# Designing a minibinder against ribosomal protein bL28

The target is large ribosomal subunit protein bL28.

Target sequence: MSRVCELTGKGVQTGNNVSHANNKTKRRFLPNLCQVTLISDALGQRFRLRVSAAALRSVEHRGGLDAFLLKSGENELSMRARLLRRQIAKKTAEAA

Starting binder: SPYSPEDREEYRQLVQLVRNSKAMDRREVARHRAAGARDKKAIRAFLKDVREFRREARKALGDSEPELIREIDQIIRDVRALLRQ

Computed backbone of the complex, before any changes:
Amino acid sequence: MSRVCELTGKGVQTGNNVSHANNKTKRRFLPNLCQVTLISDALGQRFRLRVSAAALRSVEHRGGLDAFLLKSGENELSMRARLLRRQIAKKTAEAA
Amino acid sequence: SPYSPEDREEYRQLVQLVRNSKAMDRREVARHRAAGARDKKAIRAFLKDVREFRREARKALGDSEPELIREIDQIIRDVRALLRQ
């Protein structure tokens, strides 16, 4: 299983303050990833994804998985999310 | 097996997405030859992502799904061939 958000590619965050290595290791923490099932209306498919809470809120805010992916920039998405977006974009264009 | 069935099914679904995207690229190239430069930029970006996907799949699956890895390799070859048309 991926240790990073399957939508955004973000994972374990490490502080960038390197003045004391001992203090740096005490600041590390792992973000929680939620395993959720998200539906693509364009593809008519369900996808089981491990996503950060922040990404899940963005999906909800933008009105679902398809809208989230299509409104995201290339550098905001993981490789897996870019593959999924590409298929959704092509399917949506085909239906038009 | 040291590899979870959930991981194998996830990668099978992703391979199907990649295969479908390749098939749509083939149709678009055949239909819109005059748009080749724009389409080829998008196809190169897709190829880069499929190569990254192959690396992740190989790391995650090891030798447990050799046919799946071979399928990804065939998709990579097919997409590269579209760039040469």

Every structure and binding outcome here is a computed prediction, with no experiment behind it.

Step 1. If D7E is introduced, the predicted verdict is weaker binding than the starting design, our first incumbent. Binder D7, on helix 1, only grazes target M1, and the longer glutamate finds no steady partner. Elsewhere, binder E10 loses its salt bridge to target R80, and binder L17 comes off target L84. The cost therefore looks indirect.

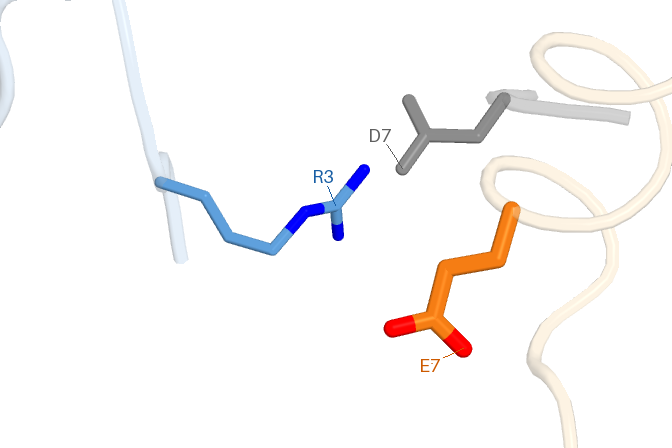
D7E overlaid near target R3, with the old side chain gray, the new one orange and target residues blue. Only one of the repeated predictions is pictured each time, with dashes for its possible hydrogen bonds; the text follows the consensus of the predictions, so the two can differ.

Step 2. Our model estimates that E56D diminishes binding. Binder E56, on helix 2, forms a salt bridge with target R80. Aspartate, one carbon shorter, pairs with target R82 instead and rests against M79 and L83. These new contacts apparently fail to make up for leaving R80.

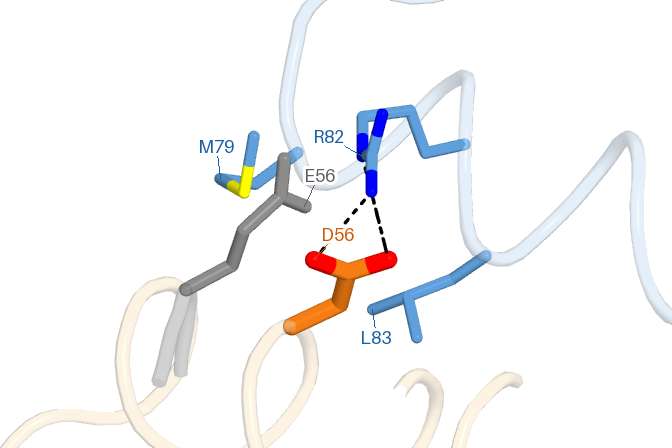
E56D overlaid beside target M79, R82 and L83.

Step 3. Basically, D7L with Y11W pushes predicted binding sharply downward. Binder Y11, on helix 1, both lies against target R80 and hydrogen-bonds to it. Tryptophan keeps the packing but lacks tyrosine's hydroxyl, and the bond disappears. That is a plausible cause, although L7 also loses a faint touch on target M1, and the two effects cannot be separated.

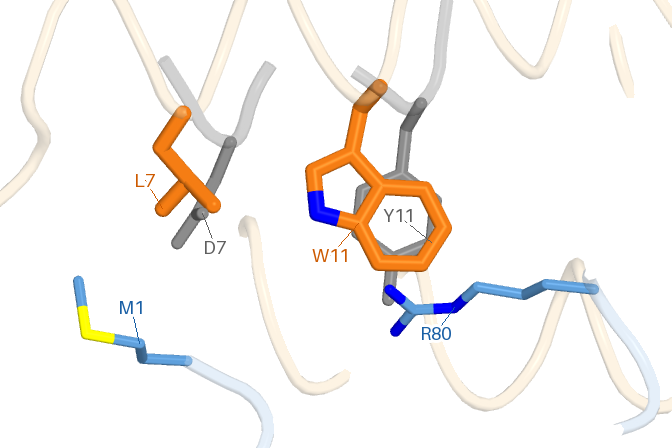
Y11W and D7L with target M1 and R80.

Step 4. It is through L14E and E56R that the binder is modified, and its predicted affinity falls steeply. Both original residues engage target R80, L14 by packing from helix 1 and E56 by charge. The variant has no reliable bound arrangement. Putting a charge at a packing position could be costly, as could pointing one arginine at another.

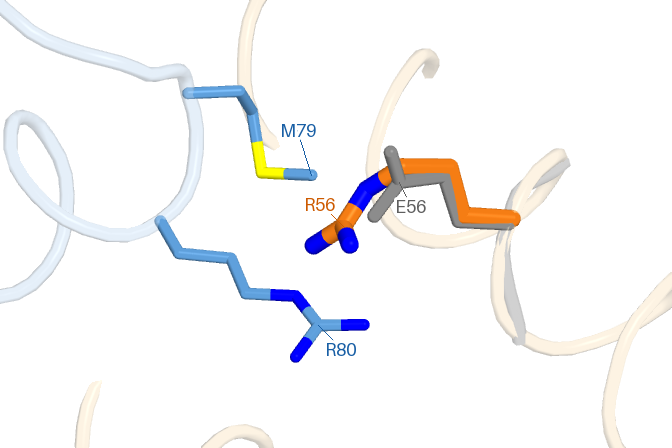
E56R overlaid beside target M79 and R80.

Step 5. If D7E and Y11L go in together, the forecast is much weaker binding. Leucine offers neither the ring nor the hydroxyl that binder Y11 brings to target R80, and the variant cannot be placed with confidence. Since D7E alone costs less, losing the tyrosine probably adds to the damage.

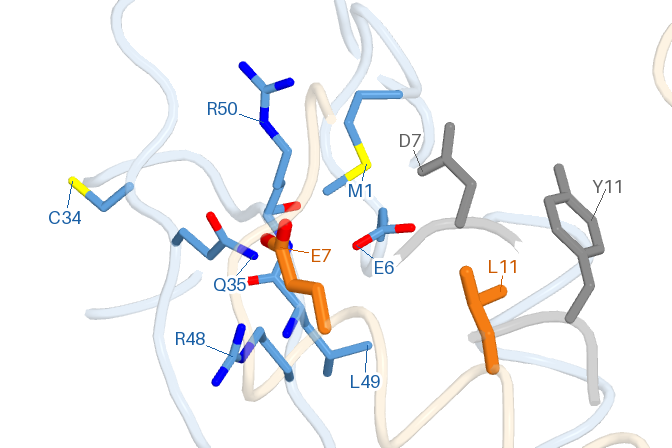
Y11L and D7E overlaid among target residues including M1, E6, R48 and R50.

Step 6. Our model estimates that A42L greatly diminishes binding. Binder A42, on helix 2, just brushes target R86, and with leucine there no dependable complex emerges. The site may have room only for a small side chain, but so faint a contact does not establish that.

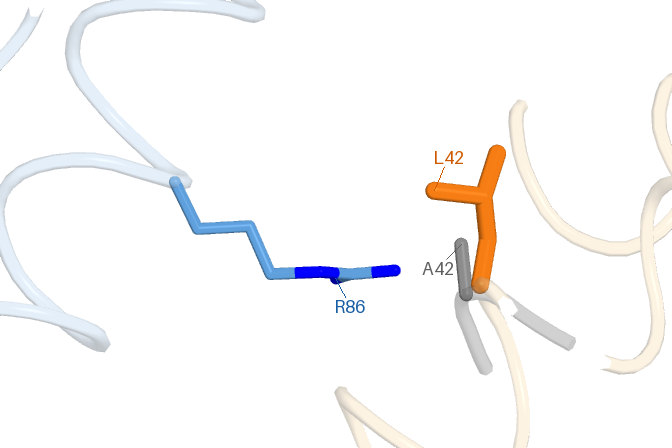
A42L overlaid beside target R86.

Step 7. Basically, E10D with F46Q pushes computed binding downward. On helix 1, the shortened D10 gives up the salt bridge to target R80 and only skims R48. On helix 2, Q46 still meets target R86 but loses the phenylalanine's hydrophobic contact with L83. Binder D25 also loses its bridge to target R86. New contacts from binder Q13 to target F47 and binder S21 to target Q87 seem insufficient to compensate.

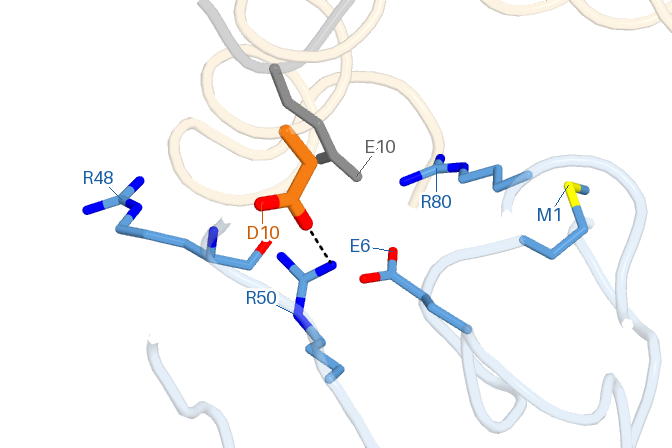
E10D with target M1, E6, R48, R50 and R80.

Step 8. The binder is next modified through L17F, and its expected affinity drops heavily. Binder L17, on helix 1, nestles among target F47, L84 and Q87. Phenylalanine is also hydrophobic, yet it yields no trustworthy binding geometry, so its larger, rigid ring may simply not fit.

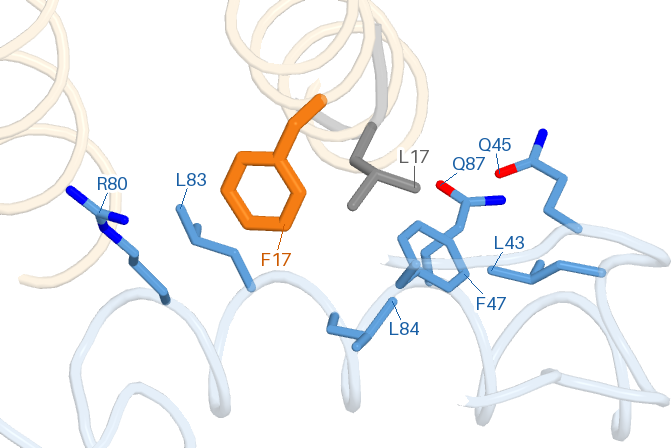
L17F overlaid among target residues including F47, L83, L84 and Q87.

Step 9. If F53L is introduced, the predicted verdict is improvement, and this variant becomes the incumbent. Binder position 53, on helix 2, sits against target M79 and L83 both before and after the swap. The partners alone do not explain the gain, though a compact, branched side chain may fit this aliphatic patch more comfortably.

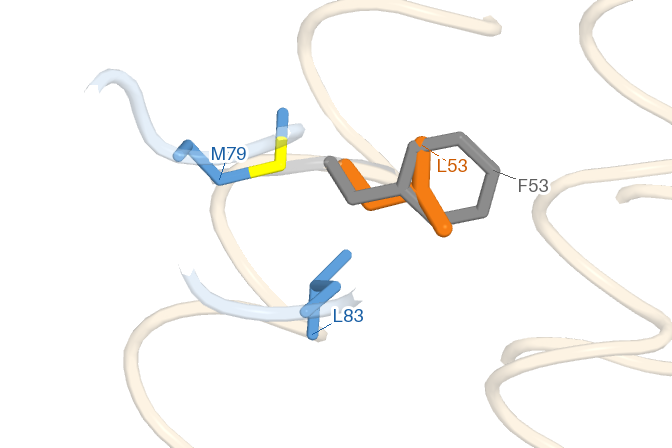
F53L with target M79 and L83.

Step 10. Our model estimates that adding D7E and K22L to the F53L incumbent diminishes binding. Neither new helix 1 residue holds a steady target contact, but the binder shifts. Its L17, S21 and M24 gain interactions with target Q87, while its Y11 loses the hydrogen bond to target R80, and its L17 and V18 leave target F47 and L83, respectively. That trade appears unfavorable.

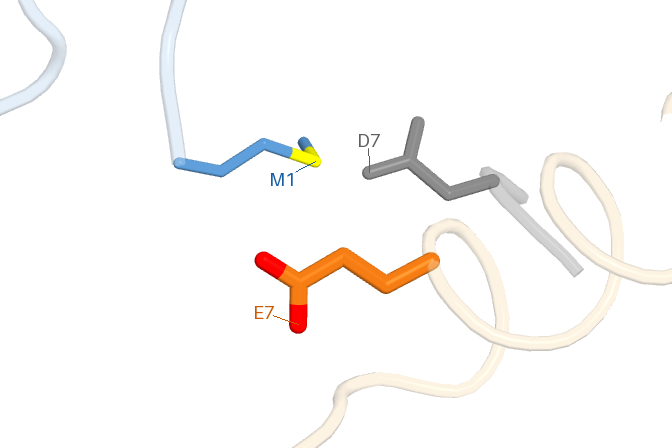
D7E overlaid near target M1.

Step 11. Basically, K22L with D39M pushes predicted binding strongly upward, and both swaps join F53L in the incumbent. Neither original residue has a steady target contact. L22 still has none, and M39, on helix 2, merely grazes target K90. Elsewhere, binder Y11 and L17 gain packing with target R80 and L83, respectively, and binder S21 adds a hydrogen bond to target Q87. Two salt bridges go, binder R27 to target E94 and binder E28 to target K90. Replacing two charges with hydrophobic groups may help the helices settle, but neither swap can take the credit alone.

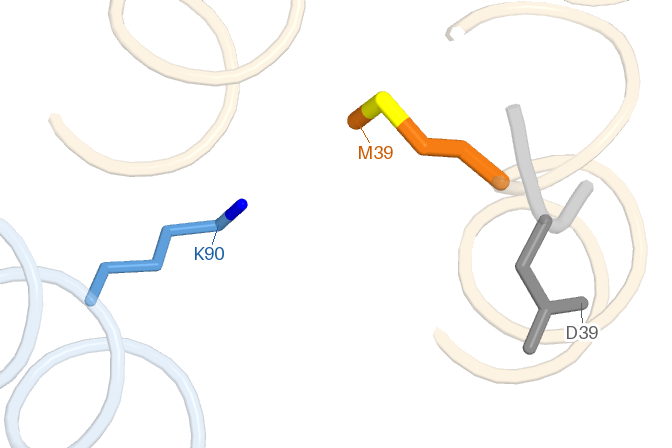
D39M with target K90.

Step 12. It is through D25E and F46D that this incumbent is modified, and modelled affinity plunges. Binder D25, on helix 1, bridges to target R86 and K90, while binder F46 covers target L83 and R86. No convincing complex remains. Aspartate is probably a poor neighbor for target L83, and the longer acid at position 25 may also disturb the bridges.

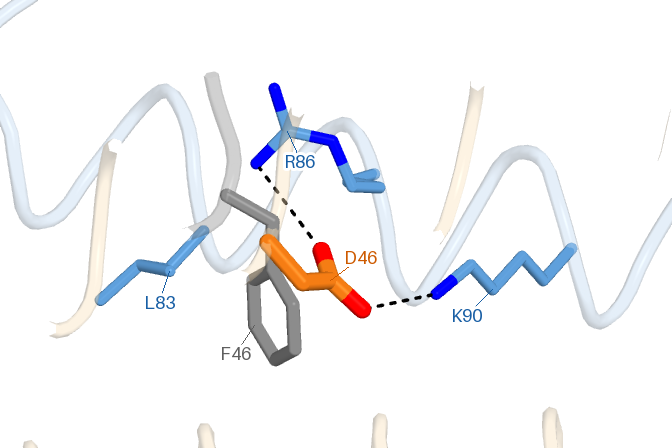
F46D with target L83, R86 and K90.

Step 13. If L14Y and D25W are introduced, the prediction is a severe loss of binding. Tryptophan cannot replace binder D25's salt bridges to target R86 and K90, and tyrosine may crowd the spot where binder L14 meets target R80. The variant's placement is too uncertain to check either idea.

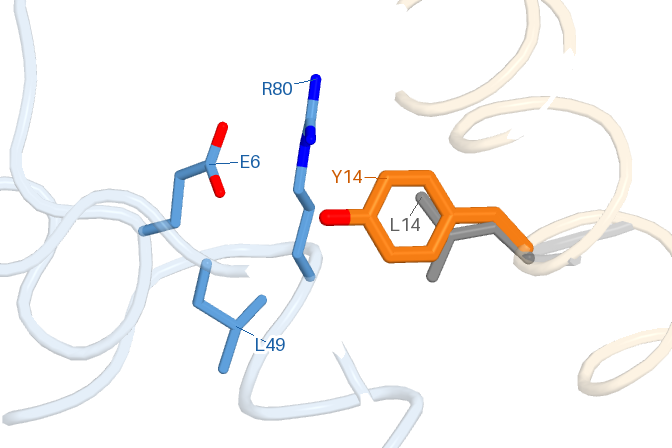
L14Y overlaid beside target E6, L49 and R80.

Step 14. Our model estimates that D7E with E56D leaves binding about the same, so the incumbent stays. Binder E7 again has no steady partner, but D56 now keeps the glutamate's contacts with target M79 and R80. Binder E10 also moves away from the like-charged target E6 and pairs with target R48. Each swap alone hurts the starting design, and retaining the R80 bridge may be part of why the pair is tolerated here.

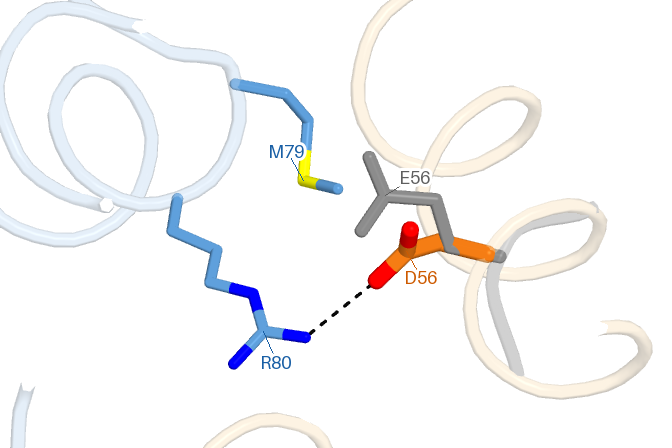
E56D with target M79 and R80.

Step 15. Basically, V18F with L53M pushes expected binding far downward. On helix 1, binder V18 contacts target L83, and the bulkier F18 reaches M79 as well. Binder M53 hardly reaches M79, where leucine covers both. The binder shifts, its Y11 loses hold of target R80, and its Q13 loses a hydrogen bond to the backbone of target R46. Crowding at the hydrophobic patch is one reasonable reading.

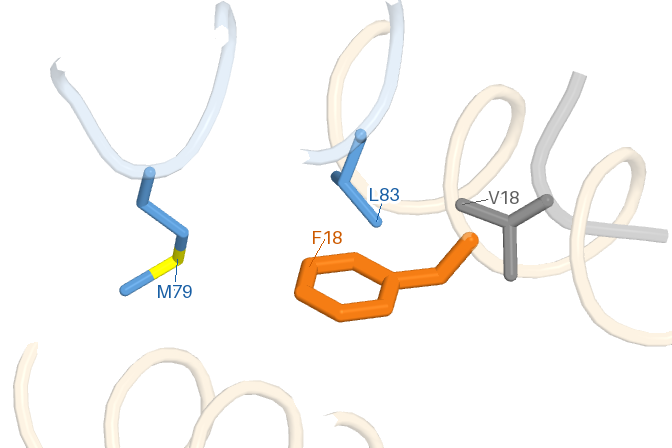
V18F with target M79 and L83.

Step 16. The binder is modified through E6W, and its predicted affinity holds roughly steady, so the swap is not kept. Binder E6, on helix 1, only brushes target R48, whereas tryptophan lies against R48 and R50. Binder D7 and E10 also gain salt bridges to target R50 and R48, respectively. The extra contacts bring no clear benefit, for reasons the structure leaves open.

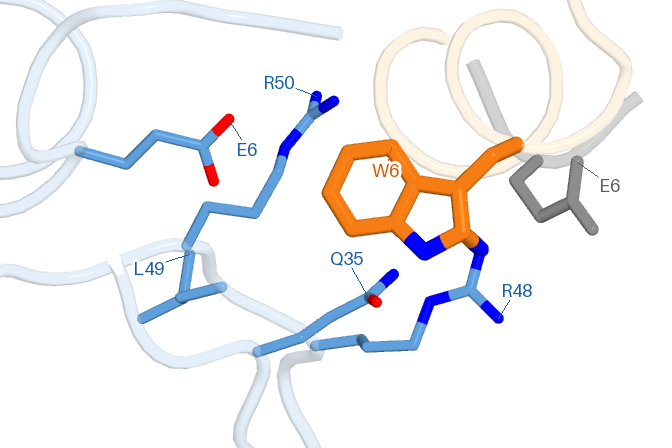
Binder swap E6W with target E6, Q35, R48, L49 and R50.

The best design overall comes from step 11 and carries K22L, D39M and F53L. It is predicted to bind far better than the start, with a confidently modelled interface.

Final binder: SPYSPEDREEYRQLVQLVRNSLAMDRREVARHRAAGARMKKAIRAFLKDVRELRREARKALGDSEPELIREIDQIIRDVRALLRQ

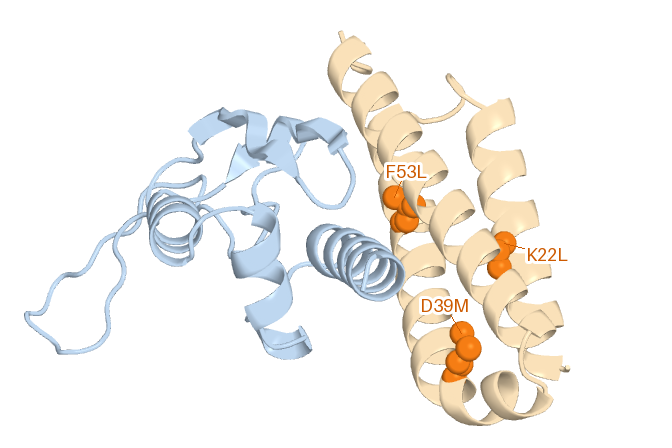
The final complex, with the target pale blue, the binder pale orange and side chains that differ from the start as orange spheres.

So what does bL28 want from a binder? The predictions favor closely fitted hydrophobic side chains over target M79, L83, L84 and F47. On the binder, that means leucine at 17 and 53, valine at 18 and phenylalanine at 46. They also favor a small alanine at 42 and the combination of L22 and M39, although these make little direct contact.

Around that patch, the predictions favor partners for the target's basic and polar residues. Target R80 takes a hydrogen bond from binder Y11, packing from L14 and a salt bridge from an acid at 56. Binder D49 pairs with target R82, binder D25 with target R86 and K90, and binder S21 hydrogen-bonds to target R86 and Q87.

The predictions argue against extra bulk at binder positions 17 and 42, and against losing the bridge from 56 to target R80. Less firmly, because the evidence comes from paired swaps, they discourage replacing binder Y11, L14 or D25, enlarging V18, or making F46 polar.